The surface this antibody covers is mostly helical, with an acidic patch on one side and, on the other, hydrophobic side chains interspersed with charged ones. It belongs to an SCP2 domain-containing protein from a Thermoplasmata archaeon.

The target: MTVEEELALLVDRFNRRAETNPAVSDELSDLERTIRLRLTDEGTYAVDLRGGRLGGLRTSATGPADITITTDVATFHGLVRKDLGPMKAIFSQKLKIEGSLDDKLLFRRLL

The starting Fv: VH: QVQLQQSGAELAKPGASVNLSCKASGYTLKNLYIHWVKQRPGQGLEWIGYIYVGAGTTSYNQQFKDKATLTADKSSSTAYMQLSRLTYEDSSVYYCARPLDQSRPWLLELAVWGTGTTVTVSS VL: DVLMTQIPLSLPVSLGDQASISCRSSQNHGNNDWLIVVEWYLQKPGQSPKLLIYKTSERHSGVPDRFSGSGSGTDFTLKISRVEAEDLGVYYCFQNFLDSYTFGSGTKLEIK

Modelled complex:
Amino acid sequence: MTVEEELALLVDRFNRRAETNPAVSDELSDLERTIRLRLTDEGTYAVDLRGGRLGGLRTSATGPADITITTDVATFHGLVRKDLGPMKAIFSQKLKIEGSLDDKLLFRRLL
Amino acid sequence: QVQLQQSGAELAKPGASVNLSCKASGYTLKNLYIHWVKQRPGQGLEWIGYIYVGAGTTSYNQQFKDKATLTADKSSSTAYMQLSRLTYEDSSVYYCARPLDQSRPWLLELAVWGTGTTVTVSS
Amino acid sequence: DVLMTQIPLSLPVSLGDQASISCRSSQNHGNNDWLIVVEWYLQKPGQSPKLLIYKTSERHSGVPDRFSGSGSGTDFTLKISRVEAEDLGVYYCFQNFLDSYTFGSGTKLEIK
């Protein structure tokens, strides 16, 4: 699968979880955030959080972002396939999160 | 102006159950989380769990998973805690508390506390 | 599970002293300081706990500026620059890590 196809898969997983866990979608319903994914050995993508859902997947994300996730393709594949847990990736410094403290705490909630 | 009203003191025998309530009032109560906290006489605070009142979603401290059952009534904005199979160790004050910012409850700011409900387990 | 070790358990002071209370999280987060933030609560005798500090260093509305919070990683500190009589009571640190919530053991701030 391409990186774009795998990112779309993660978006679909999140949106399904939000459908089955109304606390998450209710908490997020009034938020608007842009999340950037930077792959150091590939390229940059973005998605938007709006109305408790992720959408607006795009490449070459040149606009501002509220949260930037930096990793490499190998780590990203591991996360998508669930061969690597997000917490293990964070603790081993394979996944870097940038943003305000409030937005990093939001990211933590979404894990 | 936002308040948590807790139910009155309980006296119970070992092996019984009690039901405590915590009613939220004052504002629109979107995204209401109610946390429960135990404090034995002269002891520290122990987090029991929370309930998201809107959907009844719960999370428990593992130490309390077989002791406490959290439920809620969305229409009255009331959270309930049942304590089961009471022992003398369950004699405590039980507080409910909630986050201040209901739009971002993940930030956790337990700024609103009830006055506590005293449970006394005695033969 | 994450433990919060709170030091000291008892802190005798004179009014006007500076006071310092520490909490240590058992969870090592490396360079990911945002994974743990700490709140501080004061409980006066016969009262419910009151929020003082959240997000490690932000004062709740109405909390005097003699209270300050700091720390990152595993080590967190509450400081009171000049203790007043209304500050006496038991102080608790509190953390939220991945839907796991833990109070420290408490520090009693009391007159010598």

Heavy- and light-chain residues carry the prefixes H: and L:, target residues carry none, and numbering is sequential along each chain. Every structure and every effect on binding here is computed, not measured. The reference is the best design so far, initially the starting Fv.

Trial 1 combines H:N31Y, H:Q102E, L:H29L and L:W34F. H:N31 grazes D26 and E27, H:Q102 has no steady partner, L:H29 brushes F91, and L:W34 lies against I90, I97, K104, F107 and R108. Predicted affinity is lower. H:Y31 adds hydrogen bonds to D26, S29 and D30, and L:L29 meets F91, but L:F34 keeps only I97 and K104, and L:L35 leaves M87. The losses may outweigh the gains, though no single swap can be blamed.

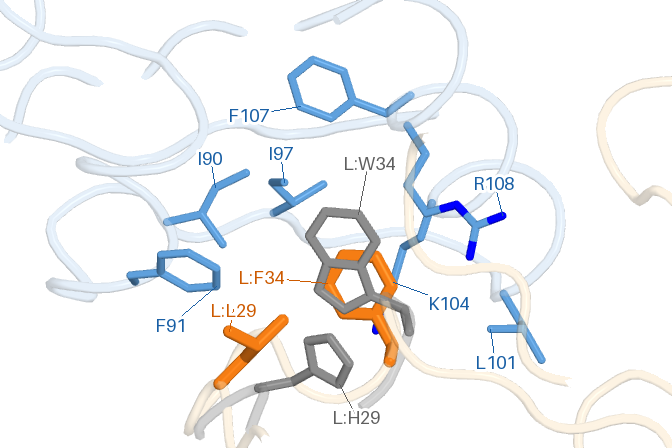
L:W34F and L:H29L near I90, F91, I97 and K104, with old side chains gray, new ones orange and target residues blue. Each close-up shows one of several predicted models, with close polar atoms joined by dashes; the text follows the consensus of the predictions, so the two can differ.

Trial 2 makes H:K30S, H:Y33N, L:K55L and L:N96E. H:K30 bonds to S29 and D30, H:Y33 to E27, and L:N96, through its backbone, to R108. L:K55 rests on L101 and L105 and forms a salt bridge with D102. The variant scores far below the reference. The binder shifts, both new heavy-chain residues lack partners, L:L55 only skims R109, and L:E96 meets M87. Removing so many polar anchors together probably unseats it.

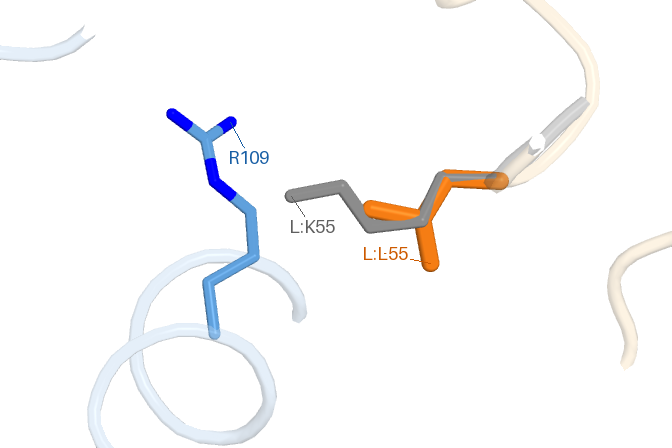
L:K55L beside R109, with the old binder laid onto the new pose.

Trial 3 brings H:L29F, H:E109Q, L:W34F and L:L98G. Neither heavy-chain residue has a steady target contact, L:W34 occupies its site between I90 and R108, and L:L98 touches M87. Predicted binding is improved, and all four swaps enter the reference. This time L:F34 retains I90 and R108, adding L105 and a backbone hydrogen bond to R108. L:L35 gains I90, while L:G98 hardly reaches R108. The light-chain loops may settle better, but the credit belongs to the set.

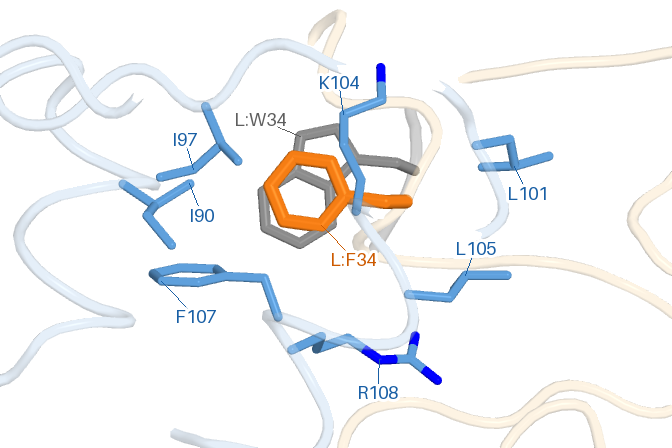
L:W34F among I90, I97, K104, L105, F107 and R108.

Trial 4 is H:N31L alone, in CDR-H1, where the asparagine now leans on D26. Predicted affinity is higher, so we carry the leucine forward. It covers both D26 and E27, although H:P105 slips off E27. Acidic side chains have nonpolar stems, and leucine plausibly fits against them well.

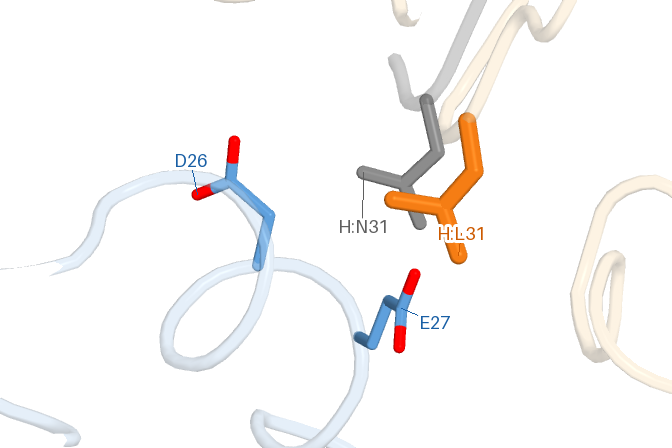
H:N31L against D26 and E27.

Trial 5 introduces L:S100P in CDR-L3, at a serine with no lasting target contact. The swap is predicted to be advantageous and joins the reference. Proline makes no contact either, but L:F97 gains R108 while L:V37 loses L105. Because proline restricts the backbone, it may help by shaping the loop.

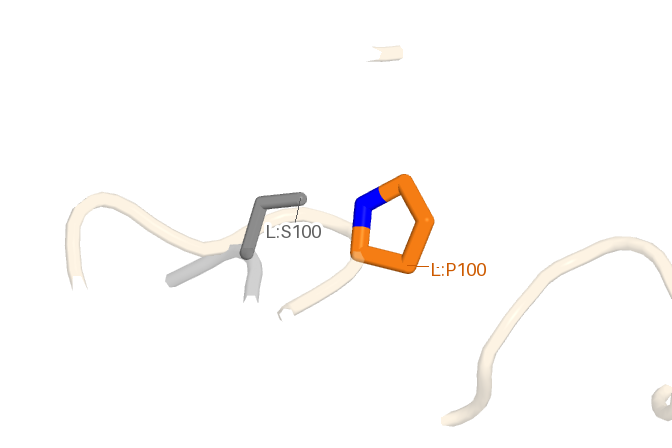
L:S100P, with no target residue close enough to be drawn.

Trial 6 tries H:K30H, at a lysine that by now has no steady partner. Predicted binding is essentially unchanged, and the reference stays. Histidine only brushes D26, S29 and D30, so this position seems to contribute little in the current pose.

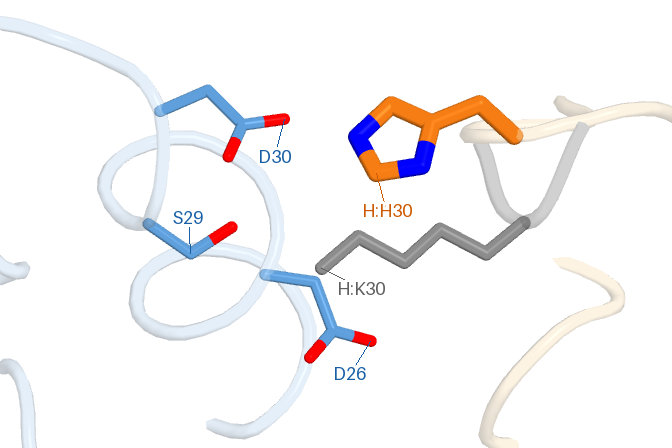
H:K30H near D26, S29 and D30.

Trial 7 makes L:N32T in CDR-L1, where asparagine sits against I90. The swap is predicted to be tolerated, without displacing the reference. Threonine touches I90 more lightly, suggesting that close packing here is dispensable.

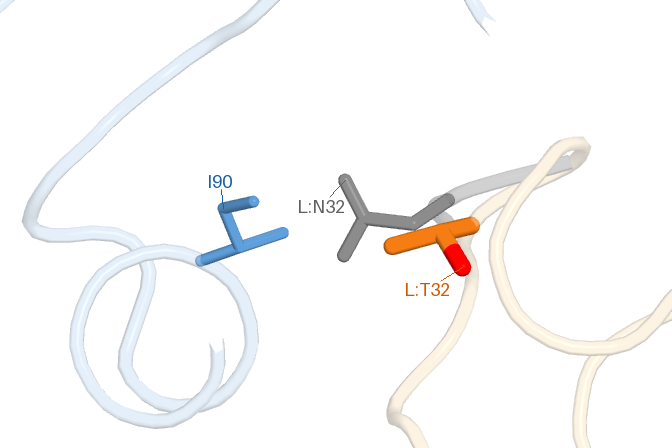
L:N32T beside I90.

Trial 8, L:N28F, replaces a residue that just reaches F91. It scores about level with the reference, which we keep. The new ring also only grazes F91, while L:L35 loses M87 and F91. An aromatic neighbor apparently earns nothing without real packing.

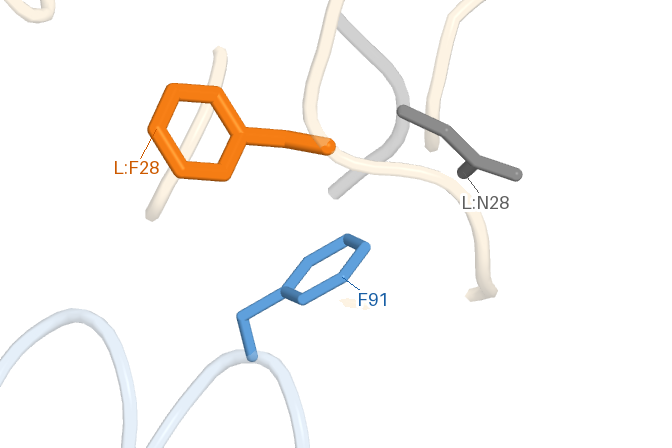
L:N28F near F91.

Trial 9 combines H:L31N, H:Y52N, H:L107V and L:K55Y. H:L31 covers D26 and E27, H:Y52 touches A23 and hydrogen-bonds to D26, H:L107 meets L105, and L:K55 holds L101 and D102. Predicted affinity is much lower. No reliable binding arrangement emerges, so we cannot read new contacts. Disturbing several anchors at once is the likely cause.

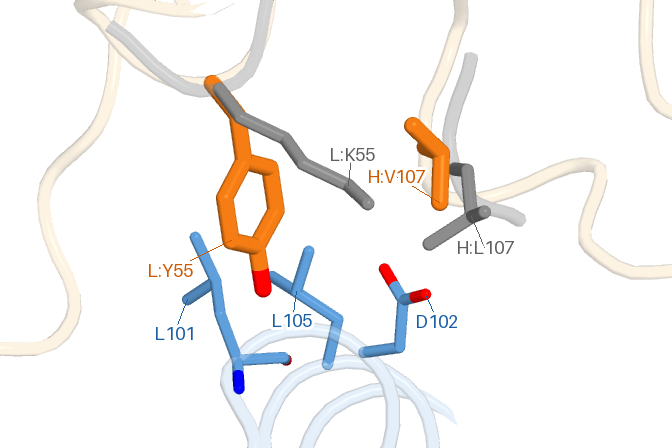
L:K55Y and H:L107V near L101, D102 and L105, with the variant laid onto the earlier design's pose.

Trial 10 is H:P105N in CDR-H3. In the current reference, this proline again rests on E27. The swap is predicted to be severely damaging. Asparagine finds no steady partner, and neighboring H:R104 loses its salt bridge with D102. Proline probably supplies both packing and a loop shape that aims the arginine.

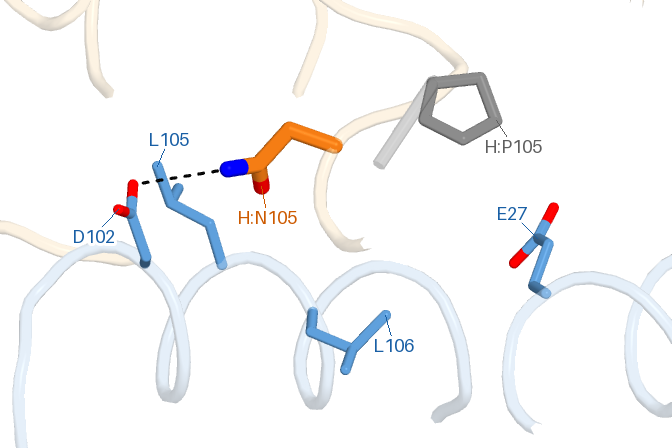
H:P105N with E27, D102, L105 and L106.

Trial 11 makes L:K55E in CDR-L2, where lysine lies along L101 and pairs with D102. The variant scores far below the reference, and the model cannot place it with confidence. Glutamate would face D102 with a like charge. Since the variants carrying leucine or tyrosine also fared badly, albeit alongside other swaps, losing the positive charge may matter as well as repulsion.

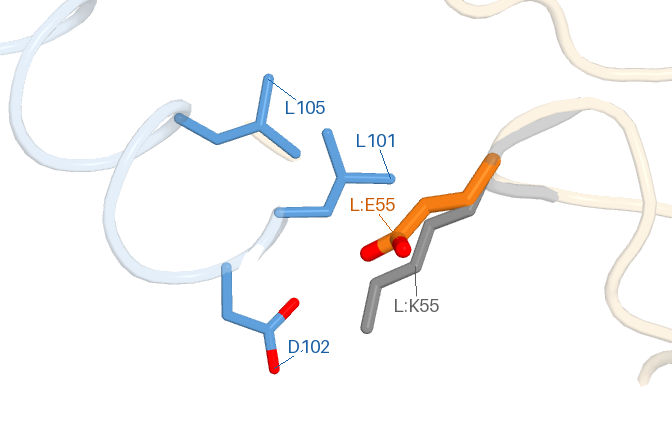
L:K55E near L101, D102 and L105, with the variant laid onto the earlier design's pose.

Trial 12, L:F34W, restores the original tryptophan. The phenylalanine touches I90, I97, K104 and R108, with a backbone hydrogen bond to R108. Predicted binding is about unchanged, and the reference keeps phenylalanine. Tryptophan regains F107, but the hydrogen bond goes, as does a salt bridge the reference has between L:D33 and K104. Either ring seems to suit, so L:W34F alone is unlikely to explain trial 3.

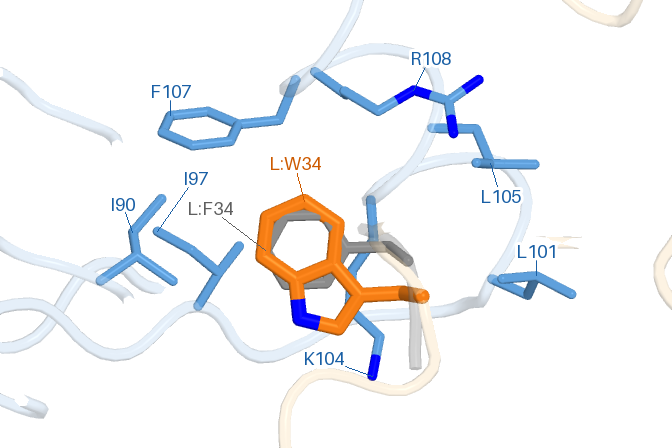
L:F34W among I90, I97, K104, F107 and R108.

Trial 13 makes H:L107A, at the CDR-H3 leucine lying against L105. This is expected to hurt badly. Alanine falls short of the target, H:W106 loses E27, and L:N96 loses its backbone bond to R108. Despite new contacts with E27 and L101 elsewhere, the leucine's bulk appears necessary to support the surrounding interface.

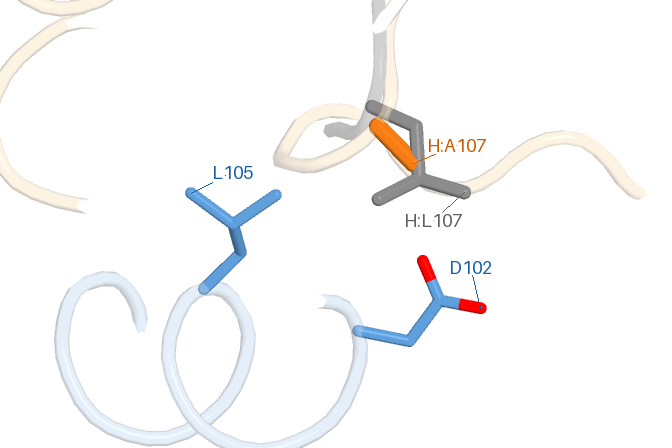
H:L107A near D102 and L105.

Trial 14 brings H:L31G, H:Y52F, L:N28V and L:F34Y. The old residues respectively cover D26 and E27, hold A23 and D26, skim F91, and fill the site by I90 and I97. Predicted binding is greatly reduced. The binder moves, H:G31 and L:V28 lack partners, and H:F52 touches D26 without a hydrogen bond. L:Y34 reaches P86, F107 and L111 but leaves K104. A weaker grip on the acidic patch may contribute, though these swaps cannot be separated.

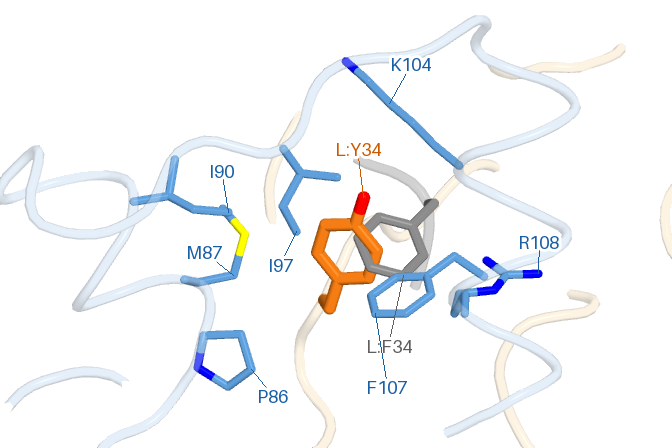
L:F34Y among P86, I90, I97, F107 and R108, with the old binder laid onto the new pose.

Trial 15 tests L:D33S, at the aspartate paired with K104. Predicted affinity is lower. Serine has no steady contact, and L:F34 loses I90 and R108, although L:N32 gains a hydrogen bond to the I90 backbone. The salt bridge likely helps seat the neighboring ring.

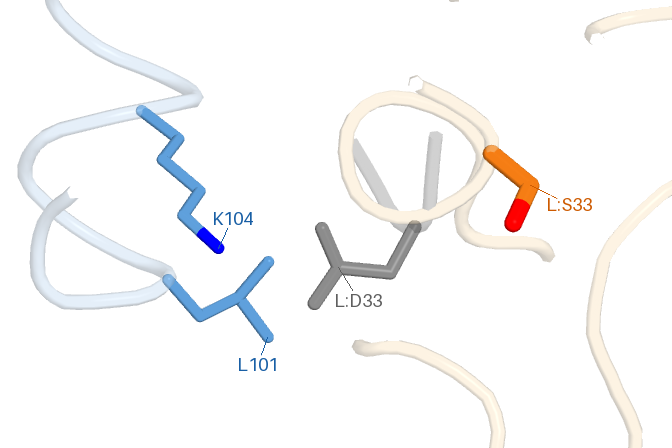
L:D33S near L101 and K104.

Trial 16 is L:N96K in CDR-L3, where asparagine hydrogen-bonds to R108 through both backbone and side chain. The swap is expected to hurt. Only the backbone bond survives, and L:F34 no longer lies against R108. Lysine cannot accept a hydrogen bond from arginine and brings a like charge, which could explain the drop.

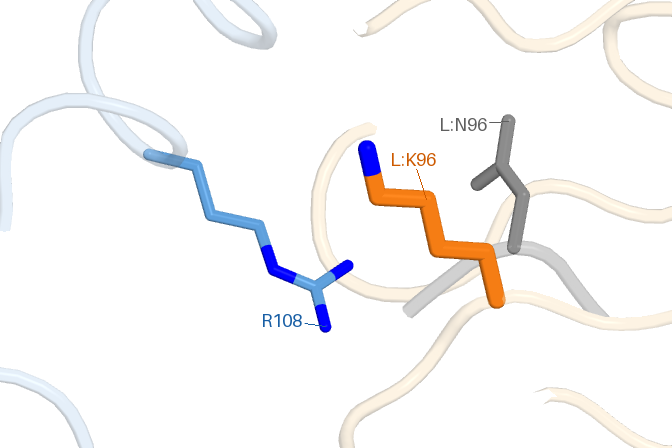
L:N96K beside R108.

The best design overall is therefore the one from trial 5, carrying H:L29F, H:N31L, H:E109Q, L:W34F, L:L98G and L:S100P. It scores far above the start, with a confidently predicted interface.

Its sequence: VH: QVQLQQSGAELAKPGASVNLSCKASGYTFKLLYIHWVKQRPGQGLEWIGYIYVGAGTTSYNQQFKDKATLTADKSSSTAYMQLSRLTYEDSSVYYCARPLDQSRPWLLQLAVWGTGTTVTVSS VL: DVLMTQIPLSLPVSLGDQASISCRSSQNHGNNDFLIVVEWYLQKPGQSPKLLIYKTSERHSGVPDRFSGSGSGTDFTLKISRVEAEDLGVYYCFQNFGDPYTFGSGTKLEIK

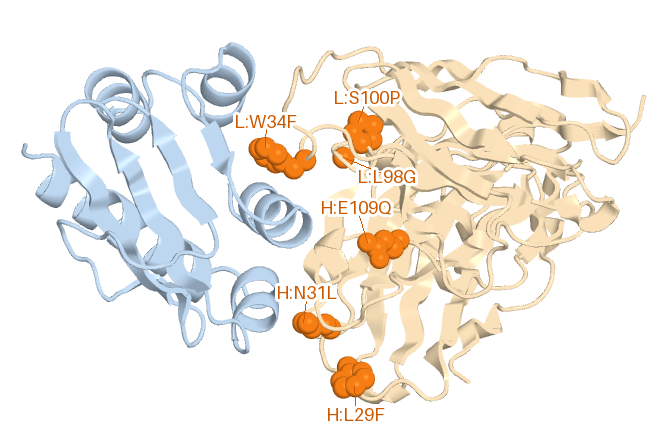
The whole final complex, with the target pale blue, the binder pale orange and side chains that differ from the start as orange spheres.

So what does this target want? At D26 and E27, the predictions favor nonpolar packing from H:L31 and H:P105, alongside hydrogen bonds from H:Y33 and H:Y52, though those tyrosines were only changed in combination. D102 favors positive partners, L:K55 and H:R104. L105 calls for a full-sized hydrophobic side chain at H:107, next to H:W106, which spans E27, L31, L106 and R109.

The site by I90 and I97 accepts phenylalanine or tryptophan at L:34, with L:L35 and L:F97 covering M87 nearby. K104 favors an acid at L:33, R108 favors a neutral hydrogen-bonding partner at L:96, and proline at L:100 is expected to help indirectly. H:30, L:28 and L:32 tolerate the swaps tried. The predictions argue against placing like charges opposite D102 or R108, trimming H:L107 to alanine, and giving up H:P105 or the salt bridge to K104.